Scientist: Which surface does this small binder cover on its target, the energy-coupling factor transporter ATPase from a Clostridiales bacterium?

Target: MGPECIIFDESTAMLDPRGREEIMETIRHLNRVEQKTIVLITHYMEEAALADRVVVIHDGTIRLDGKPEEVFRHQNELYSIGLSLPQATDLIARLEESGLYPELQGKTALTEEEAAVLLESILK

Starting binder: GSSRAALAALAKKAAKDGKKVIVVFVSGRKKKYNLRGLIRLARRLKKAAKKNPEKLEGILQIIEDFIREVAEEADDDDDAEFLADQ

This is the structural model for those sequences.
């Protein structure tokens, strides 16, 4: 059989959006169908949408480890070590912080599609 | 580098925790921006939001400010290619 755990080390880094989506489809298949544990190391924060668990490493140690929604609540710690939120999450947070869109209070998005759906809903 | 030992320990722990997808972010690596995604979102909202132009304009201004901030932080050729307006 194959290995029980497969590590994708920045496998999406030099790919265009279509290539990144193909890698994501492969990861989903390996995990769901072949029941492999997948570790994806990436610089694309929105790829956290695939994750059951997000781990943040700084200076060789694990600084945050948990569900995506829990990890991304630690905005100040992420910023202090030079990381950011997923773009969609960051955008929604910026809109909330403006104080102009109370409809967004307590809402979040991990992906461009989630952000689009949310923003379309408040623009009706 | 120094993160390799942490990654190895993570892989071992992940194998014990069952069949999960774990996404790892490592500080000190080059960040990747998706400016095309932000531009695409702005276009989508312009098409969808015929009913609330004042709210749309405010949201678009914040998206444009975010695009500008990301563009100012970018200093490689890939980011430069994504900064052009359509």
């Amino acid at each position: 059989m194959g290995p029980e755990c497969i590590i994708f080390d920045e496998s999406t880094a030099m790919l265009d959006p279509r290539g990144r989506e193909e890698i994501m489809e492969t990861i989903r298949h390996l995990n769901r169908v072949e029941q492999k544990t997948i570790v994806l190391i990436t610089h694309y924060m929105e790829e956290a949408a695939l994750a059951d668990r997000v781990v943040v490493i700084h200076d060789g140690t694990i600084r945050l480890d948990g569900k995506p929604e829990e990890v991304f609540r630690h905005q100040n710690e992420l910023y202090s070590i030079g990381l950011s939120l997923p773009q969609a999450t960051d955008l929604i947070a910026r809109l909330e912080e403006s104080g102009l869109y109370p409809e967004l209070q307590g809402k979040t998005a991990l992906t461009e599609e989630e952000a689009a759906v949310l923003l379309e809903s408040i623009l009706k | 580098g120094s993160s390799r030992a942490a990654l190895a320990a993570l892989a071992k722990k992940a194998a014990k925790d069952g069949k999960k997808v774990i996404v790892v972010f490592v500080s000190g690596r080059k960040k990747k921006y998706n400016l095309r995604g932000l531009i695409r979102l702005a276009r989508r909202l312009k098409k969808a939001a015929k009913k609330n132009p004042e709210k749309l304009e405010g949201i678009l201004q914040i998206i444009e400010d975010f695009i500008r901030e990301v563009a100012e932080e970018a200093d490689d050729d890939d980011d430069a290619e994504f900064l052009a307006d359509q």

Colleague: It covers a stretch of sheet and the helices near the target's C-terminus. Binder residues 20 to 25 form a strand paired between the target's I38–T42 and R53–I57. The binder's first helix lies over that sheet, while its other two meet target L91, L95, L119 and L123. All structures and binding effects here are computed and would need experiments to confirm them.

Scientist: What does K20E+V21I+V26R do to the starting binder?

Colleague: It is predicted to strengthen binding and becomes the incumbent, the best design so far, on which subsequent edits are made. Binder E20 gains a salt bridge to target R53, which lysine's positive charge could not make. I21 fills valine's pocket, by target I27, I38 and L50, with a larger side chain. R26 pairs with target D9 and E10, where valine made little contact. Any of these could contribute.

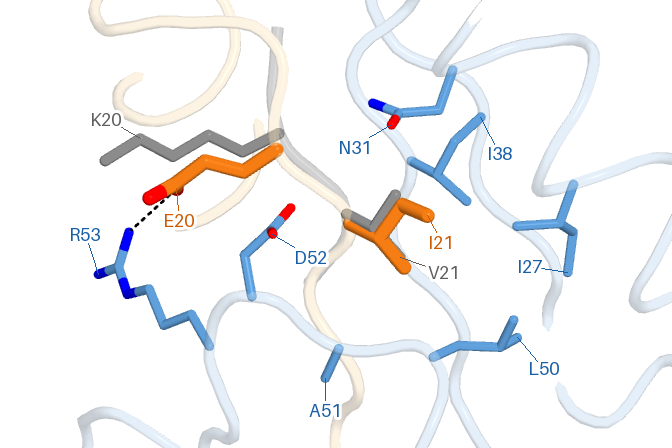
V21I and K20E near target I27, I38, L50 and R53, with old side chains gray, new ones orange and target residues blue. The close-ups each come from a single predicted structure, whose polar contacts are dashed; the description keeps to bonds found in a majority of the models.

Scientist: How does A14H+E20I+R29K compare?

Colleague: This step is expected to reduce affinity. Binder H14 reaches target T37 and R53, but the salt bridges from positions 20 and 29 disappear. The pose shifts, with I20 entering the pocket that held I21, which suggests the strand slips out of register.

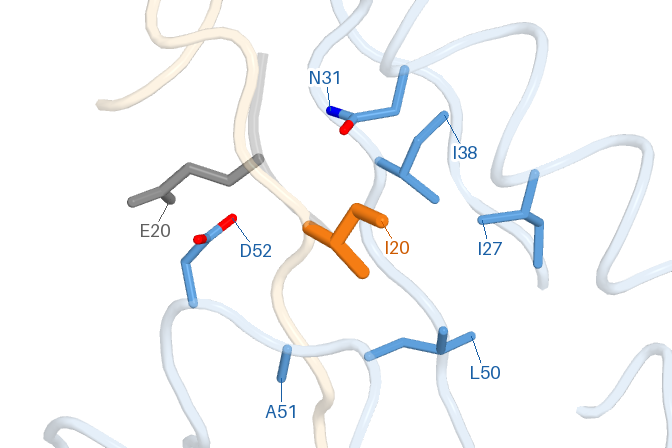
E20I near target I27, I38 and L50, with the old binder laid onto the new pose.

Scientist: And V23M+K31T+L45G+N52F?

Colleague: That is predicted to be very harmful. Binder M23 trades target A48 for E47 and L50, and F52 rests against target L123 and K124. Glycine at 45 gives up target L119 and tends to loosen a helix, a plausible cause of the decline.

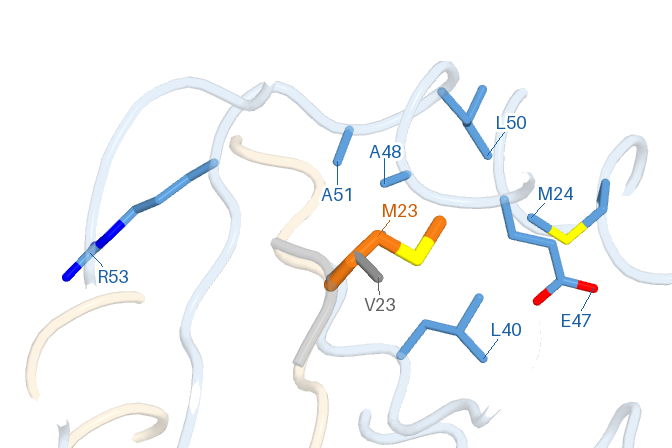
V23M among target L40, E47, A48 and L50.

Scientist: What about E20R+L38I+K55A?

Colleague: It is predicted to weaken binding. Binder I38 adds contact with target L91 and E112, but R20 cannot pair with target R53, and A55 loses lysine's salt bridge to target E103 and packing against Y101 and L123. Those losses probably outweigh the gain.

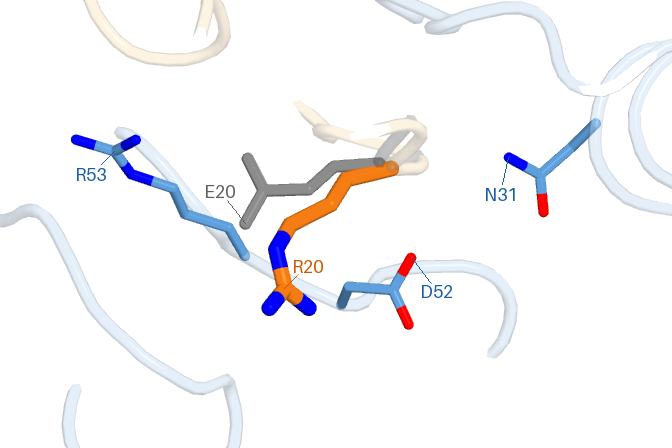
E20R beside target N31, D52 and R53.

Scientist: What happens with K30Y+L45H+E69S?

Colleague: Affinity is expected to fall sharply. Binder Y30 finds target M45, L83 and S84, but the more polar H45 leaves target L119. S69 keeps only a hydrogen bond to target R94, where glutamate had a salt bridge.

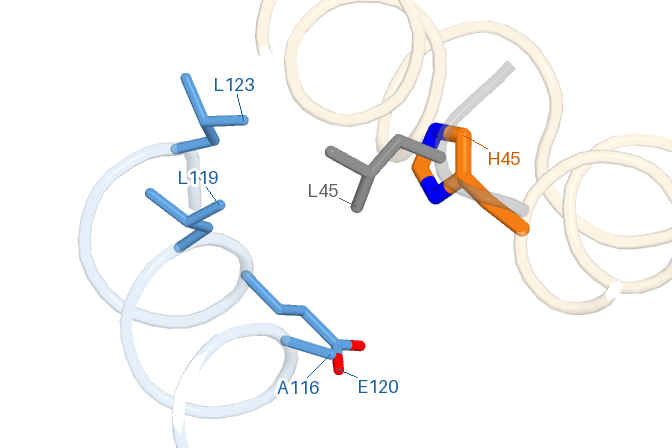
L45H near target A116, L119 and L123.

Scientist: How does A14P+K30Q+K31R+F66M fare?

Colleague: It is predicted to be harmless, with no real gain, so the incumbent stays. Binder M66 retains phenylalanine's contacts with target D90, L91 and R94, though not Q87, so a ring seems optional there. Q30 picks up target H43 and L83, while P14 and R31 have no lasting contact.

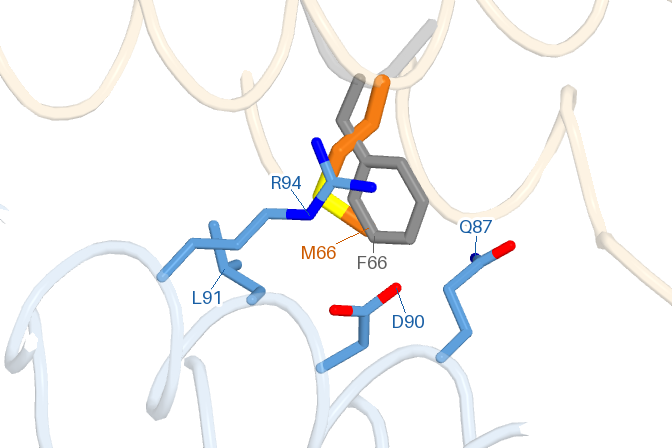
F66M against target Q87, D90, L91 and R94.

Scientist: And A11S+E20D+F25L?

Colleague: Predicted binding is essentially unchanged, and the edits are not kept. Binder L25 still offers a hydrophobic group to target M45, V54 and F72, and preserves the backbone pairing. The shorter D20 loses target R53 and sits near the like-charged D52, so that salt bridge appears dispensable.

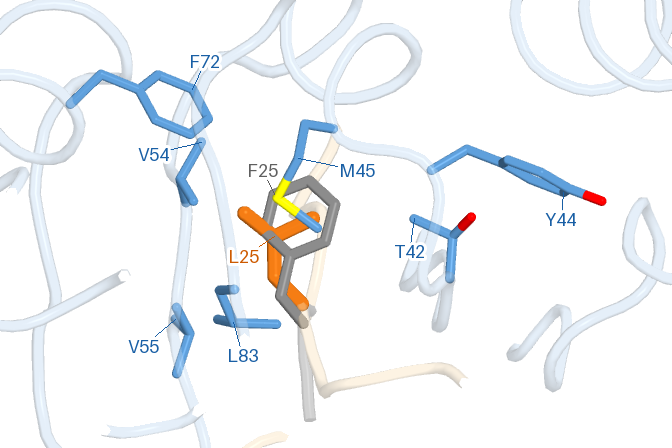
F25L near target M45, V54 and F72.

Scientist: What comes of S27A+R29A+K31R?

Colleague: This is also predicted to be neutral and is set aside. Binder A27 loses serine's hydrogen bonds to target I57 and H58, and A29 loses the salt bridge to target E10. R31 gains one with target D90, perhaps compensating.

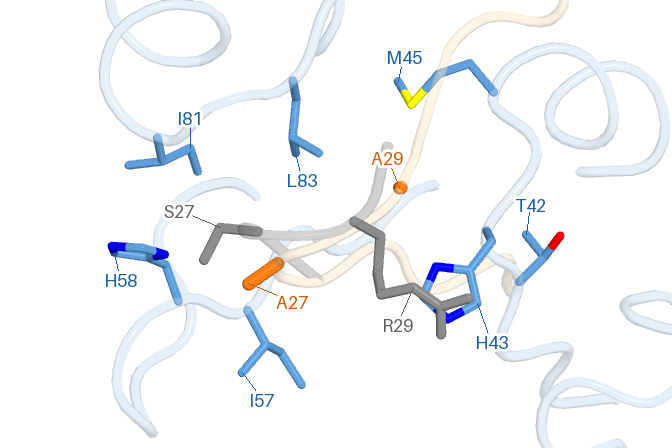
S27A and R29A near target H43, I57 and H58.

Scientist: What is the effect of E20D+I21D+V24M+I62D?

Colleague: It is predicted to weaken binding greatly. Binder D21 abandons target I27, I38 and L50, and joins D20 beside the negative target D52. D62 places another charge against target L95, while M24 trades target I41 for V39 and V55. Since E20D was tolerated earlier, I suspect the charges at hydrophobic sites.

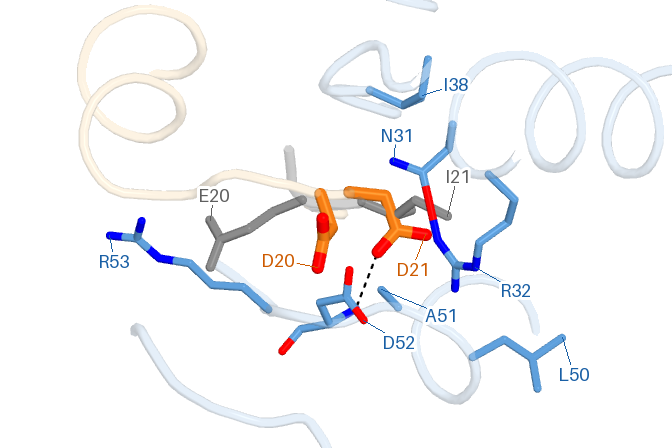
I21D and E20D near target I38, L50, D52 and R53.

Scientist: How about A6T+E20Y+R26K+L41V?

Colleague: The step is predicted to be harmful. Binder T6 gains contact with target I57, but K26 loses the salt bridges to target D9 and E10, and V41 leaves target A116. The pose shifts, with Y20 occupying the I21 pocket as I20 did. A hydrophobic residue at 20 may compete with its neighbor.

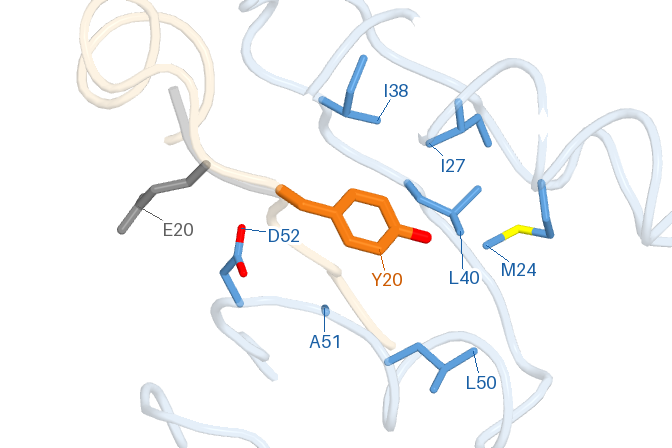
E20Y among target I27, I38, L40 and L50.

Scientist: And K19L+K30L+Y33H+F66E?

Colleague: That combination is expected to reduce affinity. Binder L19 loses target N31 and K36, while L30 gains target M45 and L83. E66 gives up target L91 and brings negative charge near D90, a likely penalty that methionine avoided.

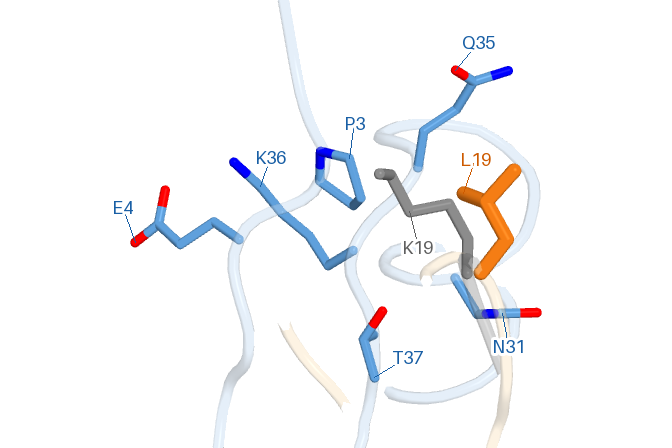
K19L beside target N31, Q35 and K36.

Scientist: What does N34Y+R44Y+K55Y+I62Y do?

Colleague: It is predicted to weaken binding. The tyrosines all make contact, with binder Y34 reaching target R20 and E47. However, Y44 and Y55 replace salt bridges to target E113, E120 and E103 with packing and hydrogen bonds, and binder R40 loses target E112. This acidic surface seems to prefer positive partners.

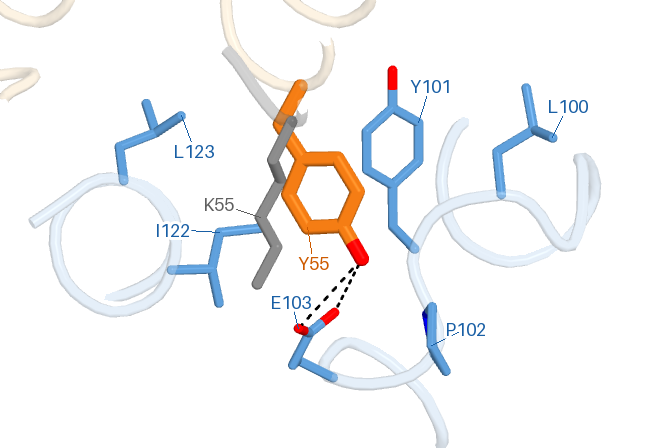
K55Y near target Y101, E103 and I122.

Scientist: What about G18Y+G28V+G37D+L45Y?

Colleague: It is predicted to be severely harmful. Binder Y45 still touches target L119 and L123, so lost contact there is no explanation. D37 brings like charge to target E112, and the salt bridges of binder R29 and R40 vanish. Replacing loop glycines 18 and 28 may also strain the backbone.

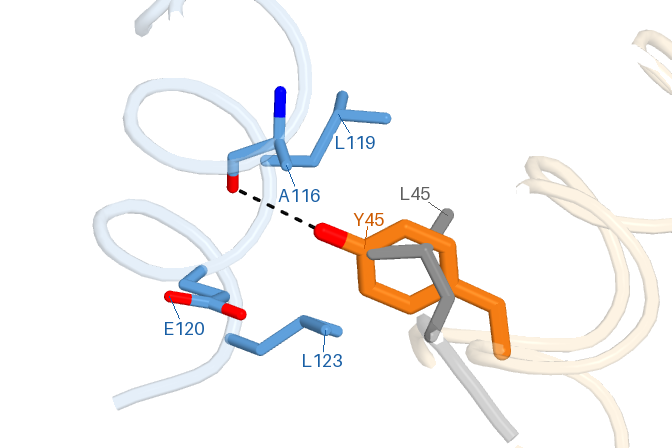
L45Y against target L119 and L123.

Scientist: How does S3F+K19P+I22Y+K32H turn out?

Colleague: It is expected to enhance affinity and becomes the incumbent. Binder F3 covers the hydrophobic target I41 and I57, where serine offered little. Y22 lies across target T37, V39 and R53, keeping its backbone pairing. P19 and H32 shed some contacts, and the salt bridges from binder E20 to target R53 and binder R26 to target D9 go. The aromatic packing may outweigh that, though no edit is isolated.

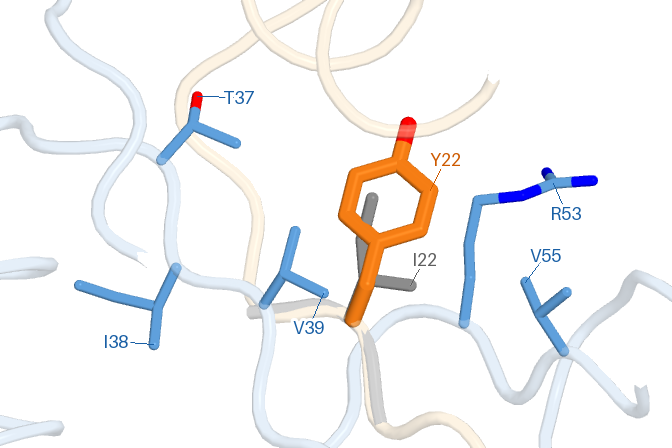
I22Y over target T37, V39 and R53.

Scientist: And V23S+L45M+I59L on that design?

Colleague: It is predicted to be harmless but no better, so it is not adopted. Binder S23 exchanges valine's packing for a hydrogen bond to the backbone of target E47. M45 keeps target L119, and L59 keeps target L95, Y101 and L123, consistent with similar hydrophobic side chains being interchangeable there.

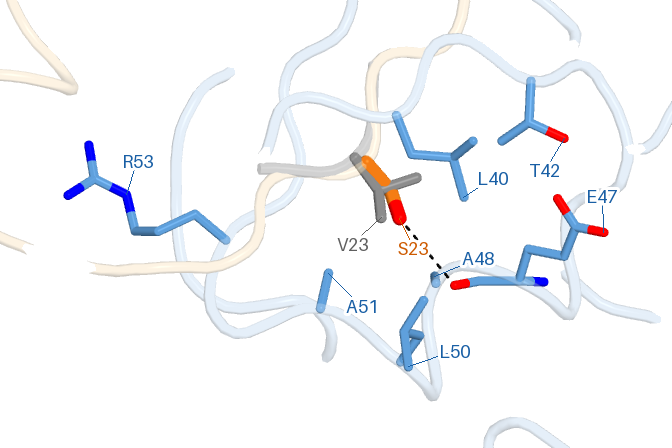
V23S near target L40, E47 and A48.

Scientist: What happens with A15P+V24I+R29Y+L45N?

Colleague: A large drop in affinity is expected. Binder I24 adds target V39, while Y29 swaps the salt bridge to target E10 for packing. N45 still touches target L119 and L123, but a polar amide suits them poorly, and P15 could distort the binder's first helix. The contacts alone don't explain the size of the drop.

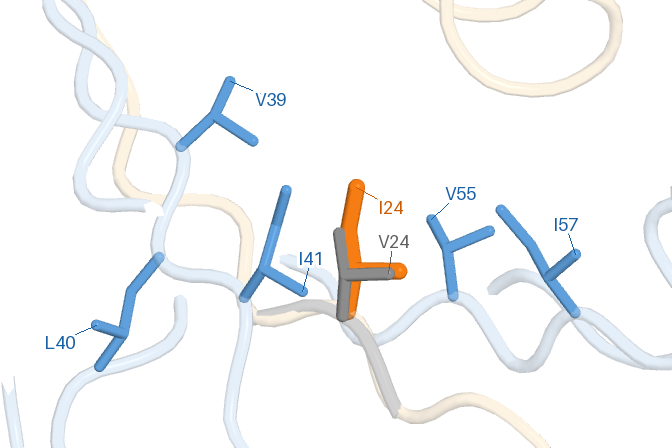
V24I beside target V39, I41 and I57.

Scientist: What about A15G+F25P+S27P+K31R?

Colleague: Predicted binding hardly changes, and the incumbent stands. Binder P25 and P27 lose the backbone hydrogen bonds to target V55 and I57, but both pack against target L83. R31 pairs with target D90. These gains may offset the frayed strand end.

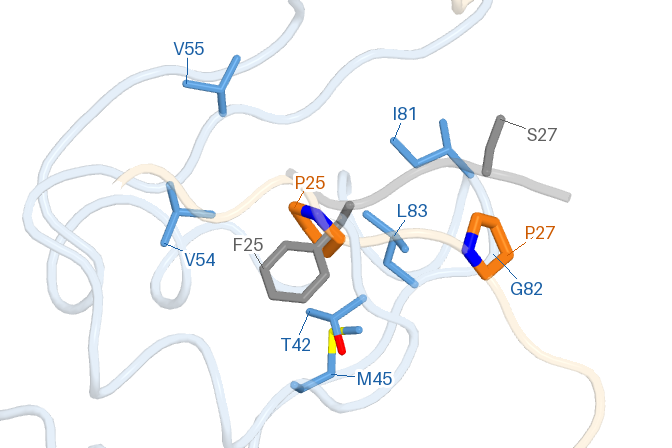
F25P and S27P near target M45, V54, G82 and L83.

Scientist: Which design is best overall?

Colleague: The one carrying K20E+V21I+V26R and S3F+K19P+I22Y+K32H. It is predicted to bind more strongly than the start, with a confidently modelled interface.

Final binder: GSFRAALAALAKKAAKDGPEIYVVFRSGRKKHYNLRGLIRLARRLKKAAKKNPEKLEGILQIIEDFIREVAEEADDDDDAEFLADQ

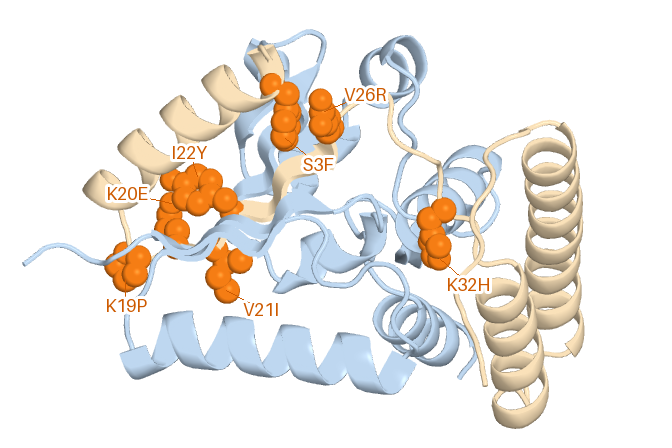
The final complex, with the target pale blue, the binder pale orange and side chains that differ from the start as orange spheres.

Scientist: So what does this target want from a binder?

Colleague: The predictions favor a strand paired with both target sheet edges, polar at binder position 20 and hydrophobic at 21, facing target I27, I38 and L50. Aromatics at binder 3 and 22 suit the sheet's face. On the helices, they favor leucine or methionine at binder 45 against target L119, and hydrophobic side chains at 59, 62 and 66 against target L95 and L91. Binder 40, 44 and 55 appear best kept positive, for target E112, E113, E120 and E103.

They disfavor hydrophobic residues at binder 20, acids at 21, 37, 62 or 66, and glycine, polar or aromatic residues at 45. Because the edits came in groups, each of these preferences is an inference.